How can an antibody cover a surface where exposed hydrophobic side chains lie beside a cluster of glutamates? It must shield the former from water while giving the buried charges polar partners. This is the problem posed by a site on a DUF6888 domain-containing protein from Cyanophyceae.

Target sequence: MRLKSVSVVKIKTGMPTTEQLQSLYRVSYQLTYTMLQPIHLICIDNRTKNLYILAGYEEELEFQIKPNGEVI

Starting antibody Fv: VH: EVQLVESGGGLVQPGGSLRLSCAASGFDFDYNRMHWVRQAPGKGLEWVASISGYTGITSYADSVKGRFTISADTSKNTAYLQMNSLRAEDTAVYYCARSYNISDGGDILTQLVLPYWGQGTLVTVSS VL: DIQMTQSPSSLSASVGDRVTITCRASQSINGLLAWYQQKPGKAPKLLIYSASNLESGVPSRFSGSRSGTDFTLTISSLQPEDFATYYCQQNFRAPLTFGQGTKVEIK

A model of the two together, with the target as the first chain:
């Protein structure tokens, strides 16, 4: 997947919430230990402030984590 | 209330093309992964392709790579399967399916389980 | 790819019989296996996920179990509506793969 050109205004940066980090650990543990799947990307979607996780040998596993820690 | 309705099947000659549609309702396409699974007459199930409603990332079975393209139009809540260079062995009922997501009561370990299926559409490839 | 080998290919049974269908994965899939029932002219219906978890609305006479890479679907007392074809499917990684199916027929 290639990122498109984006103009970025440096007003503020998104930081993961504590709840997002706790869920990220749980999801990453399940992906790497339980499913033995690679994690390719962890990033913040600046539109939603959700954490996005891309995983799986064929990029078939996707997760988002809302600022309140809810995994979707 | 989740519903999936396939359409676009029919008779086509070898080497021809056909486009299948899967109209979805009862859920937000943007948070779900859609799949195509096919079943040749009298045979078992074969997974064909998937697409993310969020990112558009696709995955394909080796048997269809380079010939089939899965796509989605989230504004219409519809997934598509463009089938090119069709062969006799592509003859099958084509089902669209949706995997679990966490809002359905699933978890991370059920992401590739298929609880929702359409009724299927028949594709026949013959001279 | 992960191959799923299902047996038997078909079986004949009477109402009330205990039926057992097996599925073997070609490598470890950490219990990430689903069972589906399919009747003629219908889409598959999910019965069991994660080897032993019963999907909502599925009768309790269906159960699943695991021993290593060997998985078993059991119908404790076969009912008339259970005559169908059953498929296992690994959901450990893509490509998703199914067993060849087991047809359960009336004796």
């Amino acid at each position: 997947m290639r990122l498109k050109s984006v103009s970025v205004v440096k007003i503020k940066t998104g930081m993961p919430t504590t709840e997002q980090l706790q869920s990220l650990y749980r999801v990453s543990y399940q992906l790497t230990y339980t499913m033995l799947q690679p994690i390719h990307l962890i990033c913040i979607d600046n539109r939603t402030k959700n954490l996005y996780i891309l995983a799986g040998y064929e990029e078939e596993l996707e997760f988002q984590i809302k600022p309140n820690g809810e995994v979707i | 209330e989740v519903q999936l309705v396939e359409s676009g099947g029919g008779l086509v000659q070898p080497g021809g093309s056909l486009r299948l549609s899967c109209a979805a309702s009862g859920f937000d396409f943007d948070y779900n992964r859609m799949h195509w699974v096919r079943q040749a007459p009298g045979k078992g199930l074969e997974w064909v392709a998937s697409i993310s409603g969020y990112t558009g990332i696709t995955s394909y079975a080796d048997s269809v790579k380079g010939r089939f393209t899965i796509s989605a139009d989230t504004s219409k809540n519809t997934a598509y399967l463009q089938m090119n260079s069709l062969r006799a062995e592509d003859t099958a009922v084509y089902y669209c399916a949706r995997s679990y997501n966490i809002s359905d009561g699933g978890d991370i370990l059920t992401q590739l389980v298929l609880p929702y299926w359409g009724q299927g559409t028949l594709v026949t490839v013959s001279s | 790819d992960i191959q799923m080998t299902q047996s038997p290919s078909s079986l004949s049974a009477s109402v009330g019989d205990r039926v057992t269908i097996t599925c073997r994965a070609s490598q470890s899939i950490n219990g990430l296996l689903a069972w589906y029932q399919q009747k003629p002219g219908k889409a598959p219906k999910l019965l069991i996920y994660s080897a032993s978890n019963l999907e909502s609305g599925v009768p309790s006479r269906f159960s699943g179990s695991r021993s290593g890479t060997d998985f078993t679907l059991t119908i404790s007392s076969l009912q008339p509506e259970d005559f169908a074809t059953y498929y296992c499917q690994q959901n450990f990684r893509a490509p998703l793969t199914f067993g060849q199916g087991t047809k359960v027929e009336i004796k």

All structures and binding effects here are computed, and none is measured in a laboratory. Antibody residues are marked HC (heavy chain) or LC (light chain) and numbered sequentially along each chain; unmarked residues are the target's. Each design is built on and compared with the reference, the best design so far.

## Design 1

Q: What does HC Y31D do in CDR-H1?

A: Predicted binding is about the same, so the starting antibody remains the reference. Tyrosine rests against target I72, whereas aspartate only grazes Q64, suggesting that this ring contributes little.

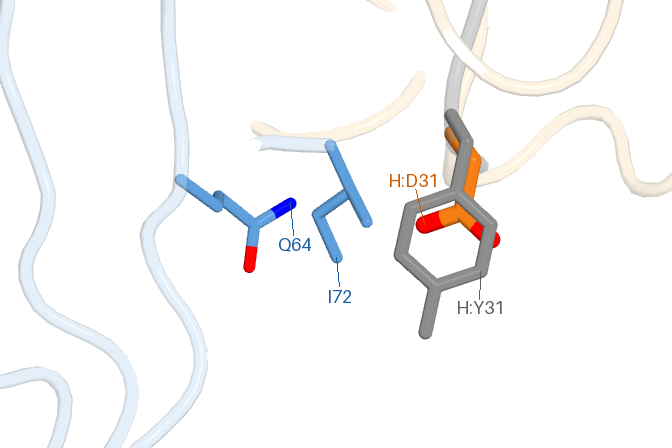
HC Y31D is shown near target Q64 and I72, with the old side chain gray, the new one orange and target residues blue. The close-ups each come from a single predicted structure, whose polar contacts are dashed; a bond that most other predictions lack is treated as absent in the text.

## Design 2

Q: How does LC A94I, in CDR-L3, fare?

A: The predicted effect is neutral, and alanine stays. Both side chains lie against target E58 and E60, but the backbone hydrogen bond to E60 disappears with isoleucine. The extra bulk finds no new partner.

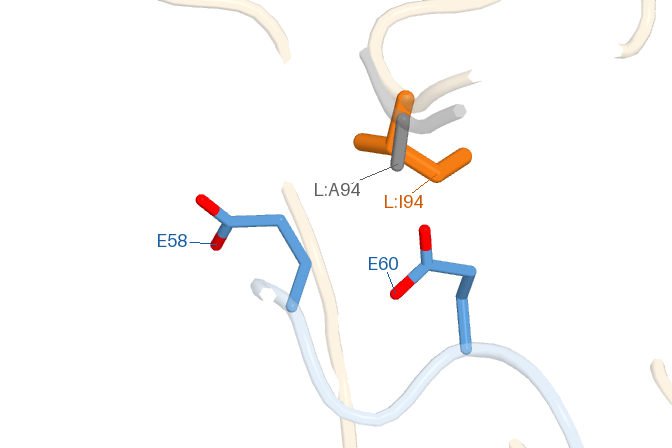
LC A94I is shown beside target E58 and E60.

## Design 3

Q: What follows from HC I108M and HC L112I in CDR-H3, with LC L32M in CDR-L1?

A: Expected binding holds level, and none is kept. HC 108 gives up packing against target V27, Q30 and F63, now merely brushing Q30. HC 112 retains L61 but loses E60, and LC 32 still meets M35. The contacts do not explain why these losses are tolerated.

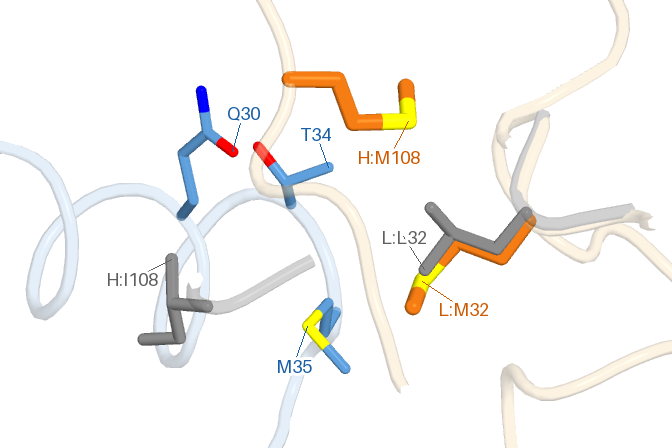
HC I108M and LC L32M appear with target Q30, T34 and M35, the old binder superimposed on the new pose.

## Design 4

Q: What is the effect of HC T55I in CDR-H2?

A: No clear change is predicted, so the reference stands. Threonine contacts target Y52 and hydrogen-bonds to E62; isoleucine, lacking a hydroxyl, only skims these residues, S5 and V6. New hydrogen bonds from HC Y54 to target R47 and from HC Q111 to the E62 backbone may compensate.

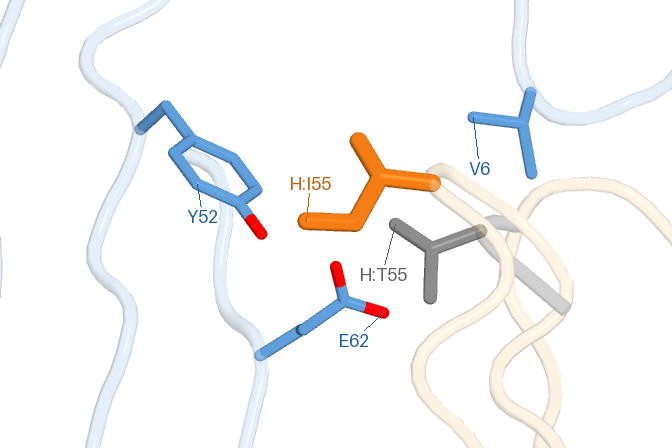
HC T55I is shown with target V6, Y52 and E62.

## Design 5

Q: How does HC L109S, in CDR-H3, fare?

A: It gives a predicted gain and becomes the reference. Leucine touches target T34 and M35, serine only M35. Elsewhere, LC N30 reaches L36 and LC R93 forms a salt bridge with E58, while HC R33 loses its hydrogen bond to the E59 backbone. The smaller side chain may let the light chain settle more favorably.

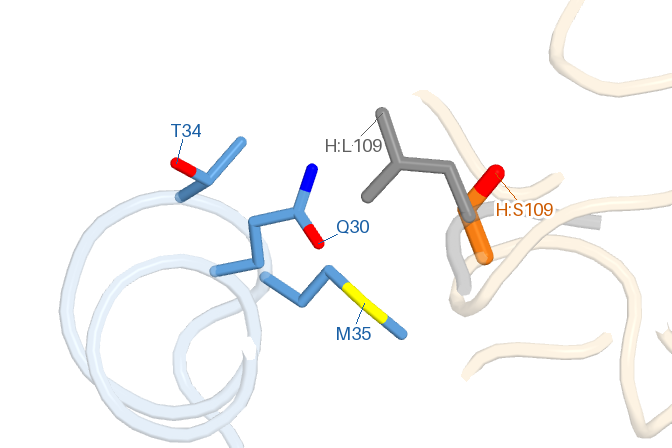
HC L109S appears beside target Q30, T34 and M35.

## Design 6

Q: What does HC T55S do in CDR-H2?

A: The predicted effect is positive, and the replacement joins HC L109S in the reference. Serine keeps the hydrogen bond to target E62 but sheds the packing against Y52. Given the neutral isoleucine result, a hydroxyl without a branching methyl group may simply fit best here.

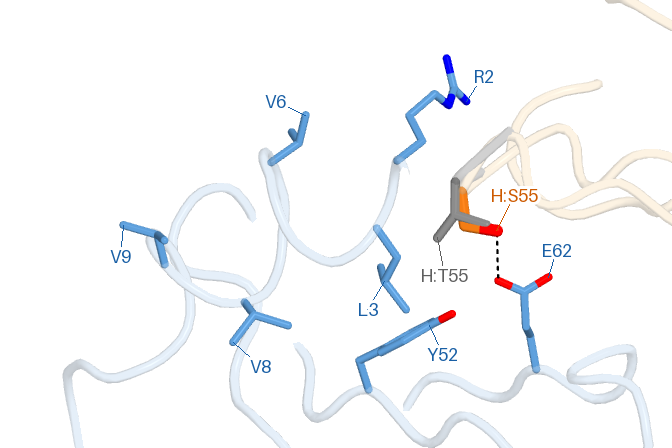
HC T55S is shown among target residues including Y52 and E62.

## Design 7

Q: What happens with HC I108W, LC N30E and LC R93I, in CDR-H3, CDR-L1 and CDR-L3?

A: The predicted loss is large, and all three are dropped. HC I108 nestles against target V27, Q30, L31, M35 and F63; tryptophan keeps the first two and adds V71. LC 30 loses its hydrogen bond to the T34 backbone and its close contact with L36. LC 93 keeps Y57 but forfeits the E58 salt bridge. Elsewhere, LC L32 gains M35 and HC I102 loses I72.

Poorer hydrophobic fit and a more negative antibody facing an acidic site could both contribute, but no single replacement can be blamed.

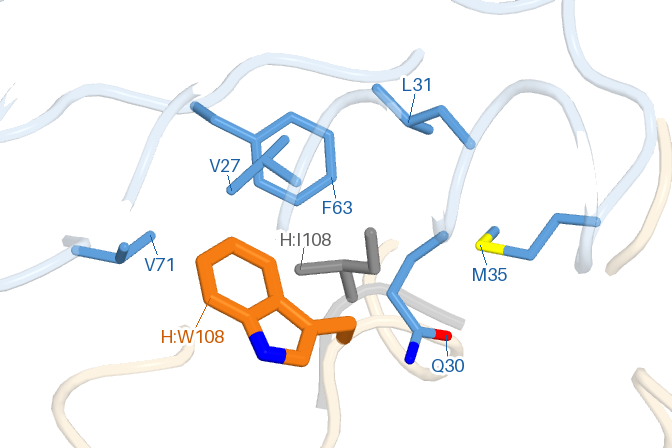
HC I108W appears with target V27, Q30, L31, M35, F63 and V71.

## Design 8

Q: How does HC I108P fare on its own?

A: Predicted binding is essentially unchanged, and isoleucine stays. Proline retains target Q30 and F63 but not V27, L31 or M35. Again LC L32 picks up M35, perhaps compensating, and HC I102 loses I72. Isoleucine's full reach seems dispensable.

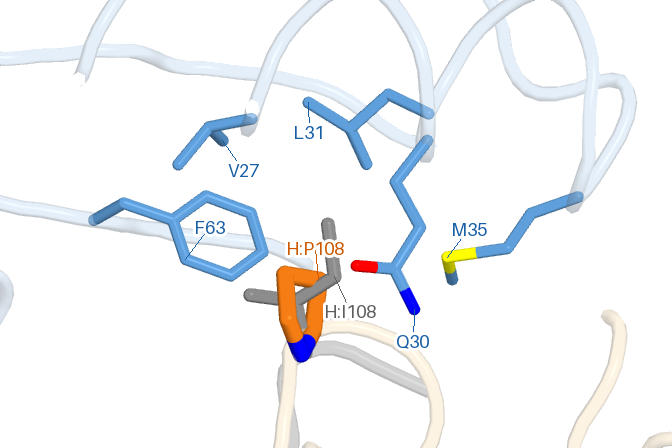
HC I108P is shown against target V27, Q30, L31, M35 and F63.

## Design 9

Q: What comes of HC Y54F in CDR-H2?

A: The predicted effect is neutral, leaving the reference as it is. Removing the hydroxyl ends the hydrogen bond to target D45, and HC Y31 also loses Q64. The ring at HC 54 still lies against Y52 and Q64, so it probably matters more than the hydroxyl.

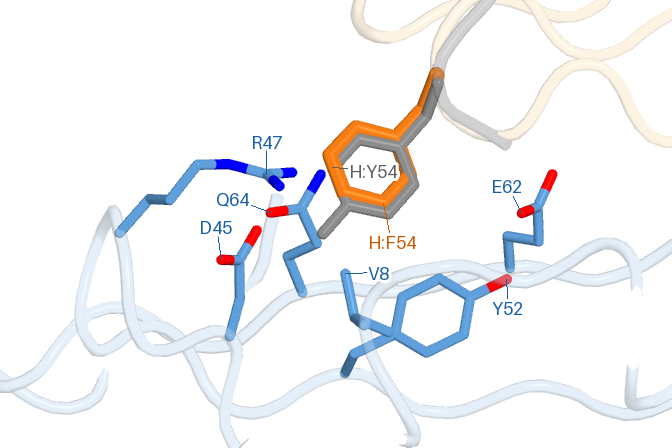
HC Y54F appears among target residues including D45, Y52 and Q64.

## Design 10

Q: What does HC L112R do in CDR-H3?

A: It is expected to bind about as well and is not adopted. Arginine preserves leucine's packing against target E60 and L61, adding a salt bridge to E60 and a hydrogen bond to Q37. LC F92 gains L36, while HC I57 loses E59. The cost of stripping water from charged groups may cancel the new bonds.

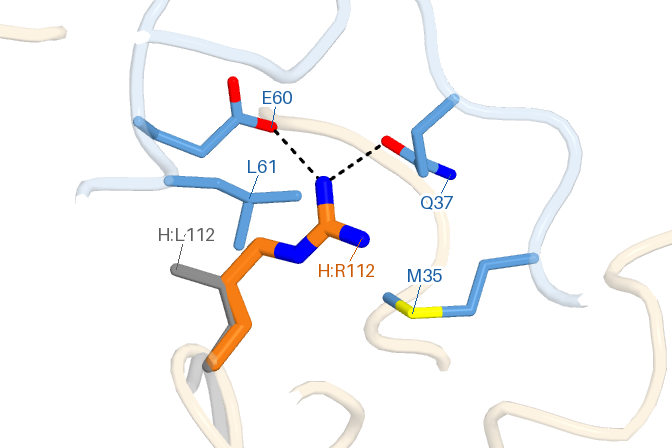
HC L112R is shown with target M35, Q37, E60 and L61.

## Design 11

Q: How do HC I57H, LC N30L and LC F92S, in CDR-H2, CDR-L1 and CDR-L3, fare together?

A: This design is expected to be a weaker binder and is set aside. HC 57 keeps target E59 but loses L54. LC 30 contacts M35 and L36, yet cannot hydrogen-bond to the T34 backbone as asparagine does. LC 92 retains its backbone bond to Q37 but loses Y57, and the salt bridge from LC R93 to E58 breaks. Any of these losses could contribute.

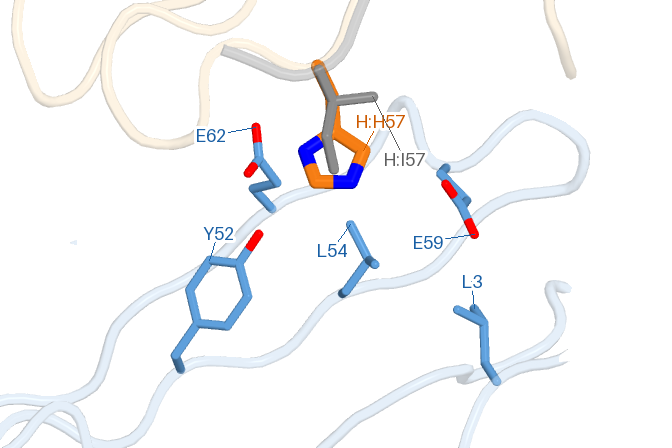
HC I57H appears among target residues including L54 and E59.

## Design 12

Q: What follows from HC I102T and HC Q111T in CDR-H3, with LC G31D in CDR-L1?

A: Neither gain nor loss is predicted, so none is carried forward. HC 102 still touches target V71, trading I72 packing for a hydrogen bond to the V71 backbone. HC 111 adds L61 to its F63 contact. LC 31 has no lasting target contact in either form.

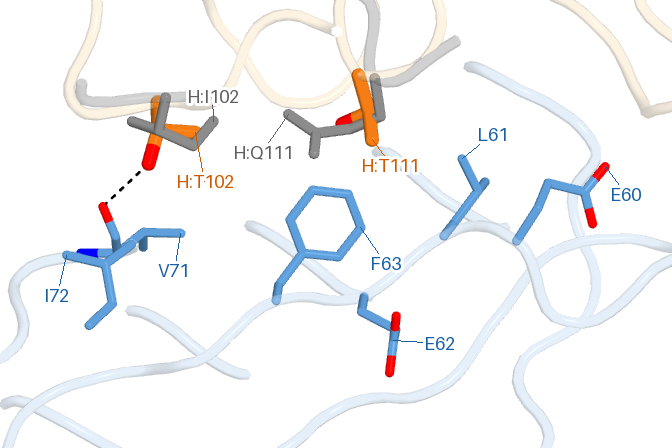
HC Q111T and HC I102T are shown with target residues including L61, F63, V71 and I72.

## Design 13

Q: What is the effect of HC D107G in CDR-H3?

A: Predicted binding stays level, and aspartate remains. It only grazes target Q30, and glycine makes no persistent contact, so there is probably little to lose.

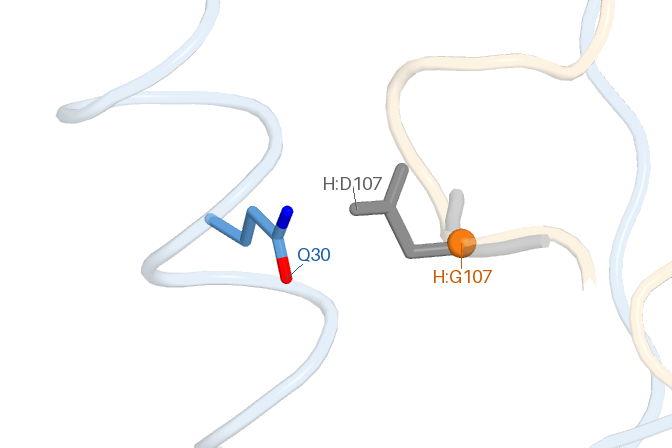
HC D107G appears near target Q30.

## Design 14

Q: What happens with HC I57L, HC S109F and LC F92P, in CDR-H2, CDR-H3 and CDR-L3?

A: The predicted effect is strongly negative, so the reference stands. HC 57 keeps target L54 but loses E59. HC 109 spreads from M35 onto Q30 and T34, and LC L32 gains M35. LC 92 keeps its backbone bond to Q37 but loses Y57, while LC R93 loses its E58 salt bridge.

Bulk at HC 109 may undo serine's benefit, and proline may constrain CDR-L3, though these effects cannot be separated.

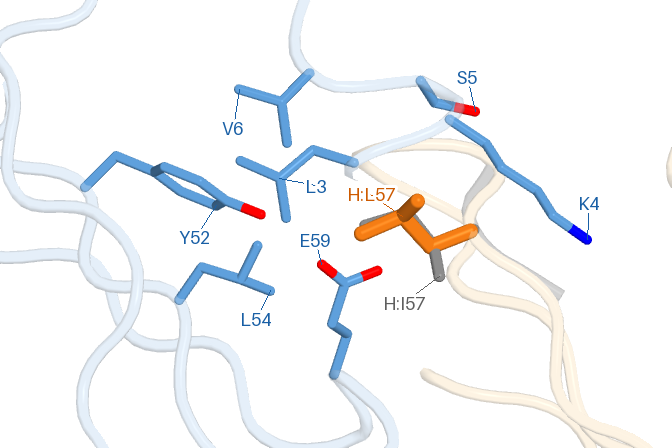
HC I57L is shown among target residues including Y52, L54 and E59.

## Design 15

Q: What follows from HC N32S in CDR-H1, with HC I102T and HC Q111A in CDR-H3?

A: The result is a predicted gain, and all three enter the reference. HC 102 still touches target V71 and exchanges I72 packing for hydrogen bonds to the backbones of both. HC 111 keeps F63, and HC 32 has no stable contact before or after. Since HC I102T also occurs in the neutral Design 12, any benefit from it seems to depend on the accompanying replacements.

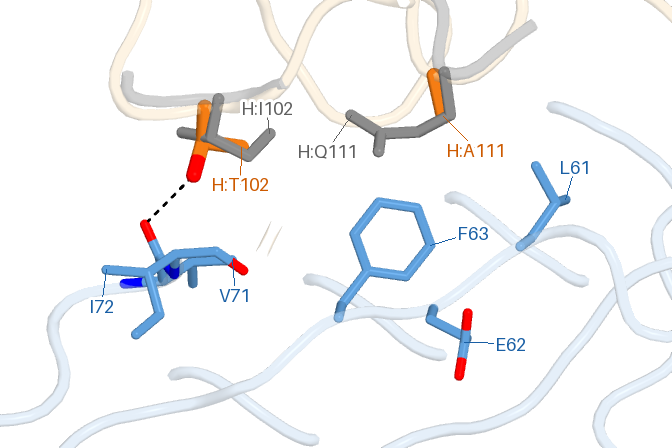
HC I102T and HC Q111A appear with target L61, E62, F63, V71 and I72.

## The resulting antibody

Design 15 is the best overall and is expected to be a much stronger binder than the start. It carries N32S, T55S, I102T, L109S and Q111A, all in the HC.

Final sequence: VH: EVQLVESGGGLVQPGGSLRLSCAASGFDFDYSRMHWVRQAPGKGLEWVASISGYSGITSYADSVKGRFTISADTSKNTAYLQMNSLRAEDTAVYYCARSYNTSDGGDISTALVLPYWGQGTLVTVSS VL: DIQMTQSPSSLSASVGDRVTITCRASQSINGLLAWYQQKPGKAPKLLIYSASNLESGVPSRFSGSRSGTDFTLTISSLQPEDFATYYCQQNFRAPLTFGQGTKVEIK

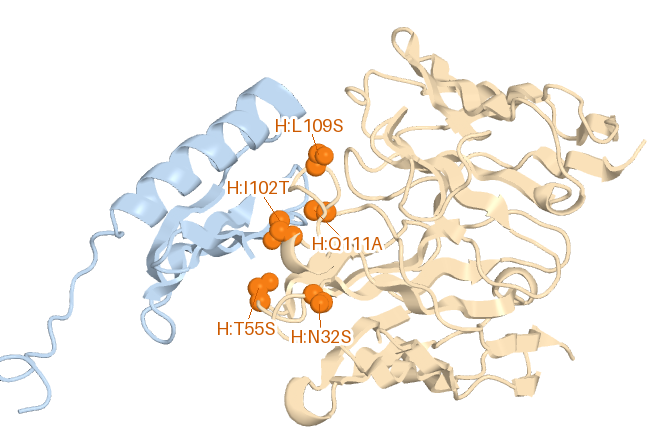
The whole final complex shows the target in pale blue and the antibody in pale orange, with side chains that differ from the start as orange spheres.

## What this target wants

The predictions favor polar partners for the acidic residues. Target E62 takes a salt bridge from HC R33 and hydrogen bonds from the small hydroxyl side chains of HC S52 and HC S55, although HC R33 and HC S52 are never varied. LC R93 pairs with E58, a bridge missing from every design with a predicted loss. Exposed target backbone suits short polar side chains: LC N30 at T34, and HC T102 at V71 and I72.

Over the hydrophobic patch around target M35, L61 and F63, the models favor moderate size at HC I108 and HC L112, alongside small residues at HC 109 and HC 111. The rings of HC Y54 and LC F92 cover target Y52 and Y57 respectively, and aliphatic HC I57 covers L54.

The predictions caution against large aromatics at HC 108 or HC 109, and against removing the LC N30 amide, LC F92 ring or LC R93 charge, though each warning comes from combined replacements. Overall, they favor a side chain that fits its surroundings over one that merely adds contacts.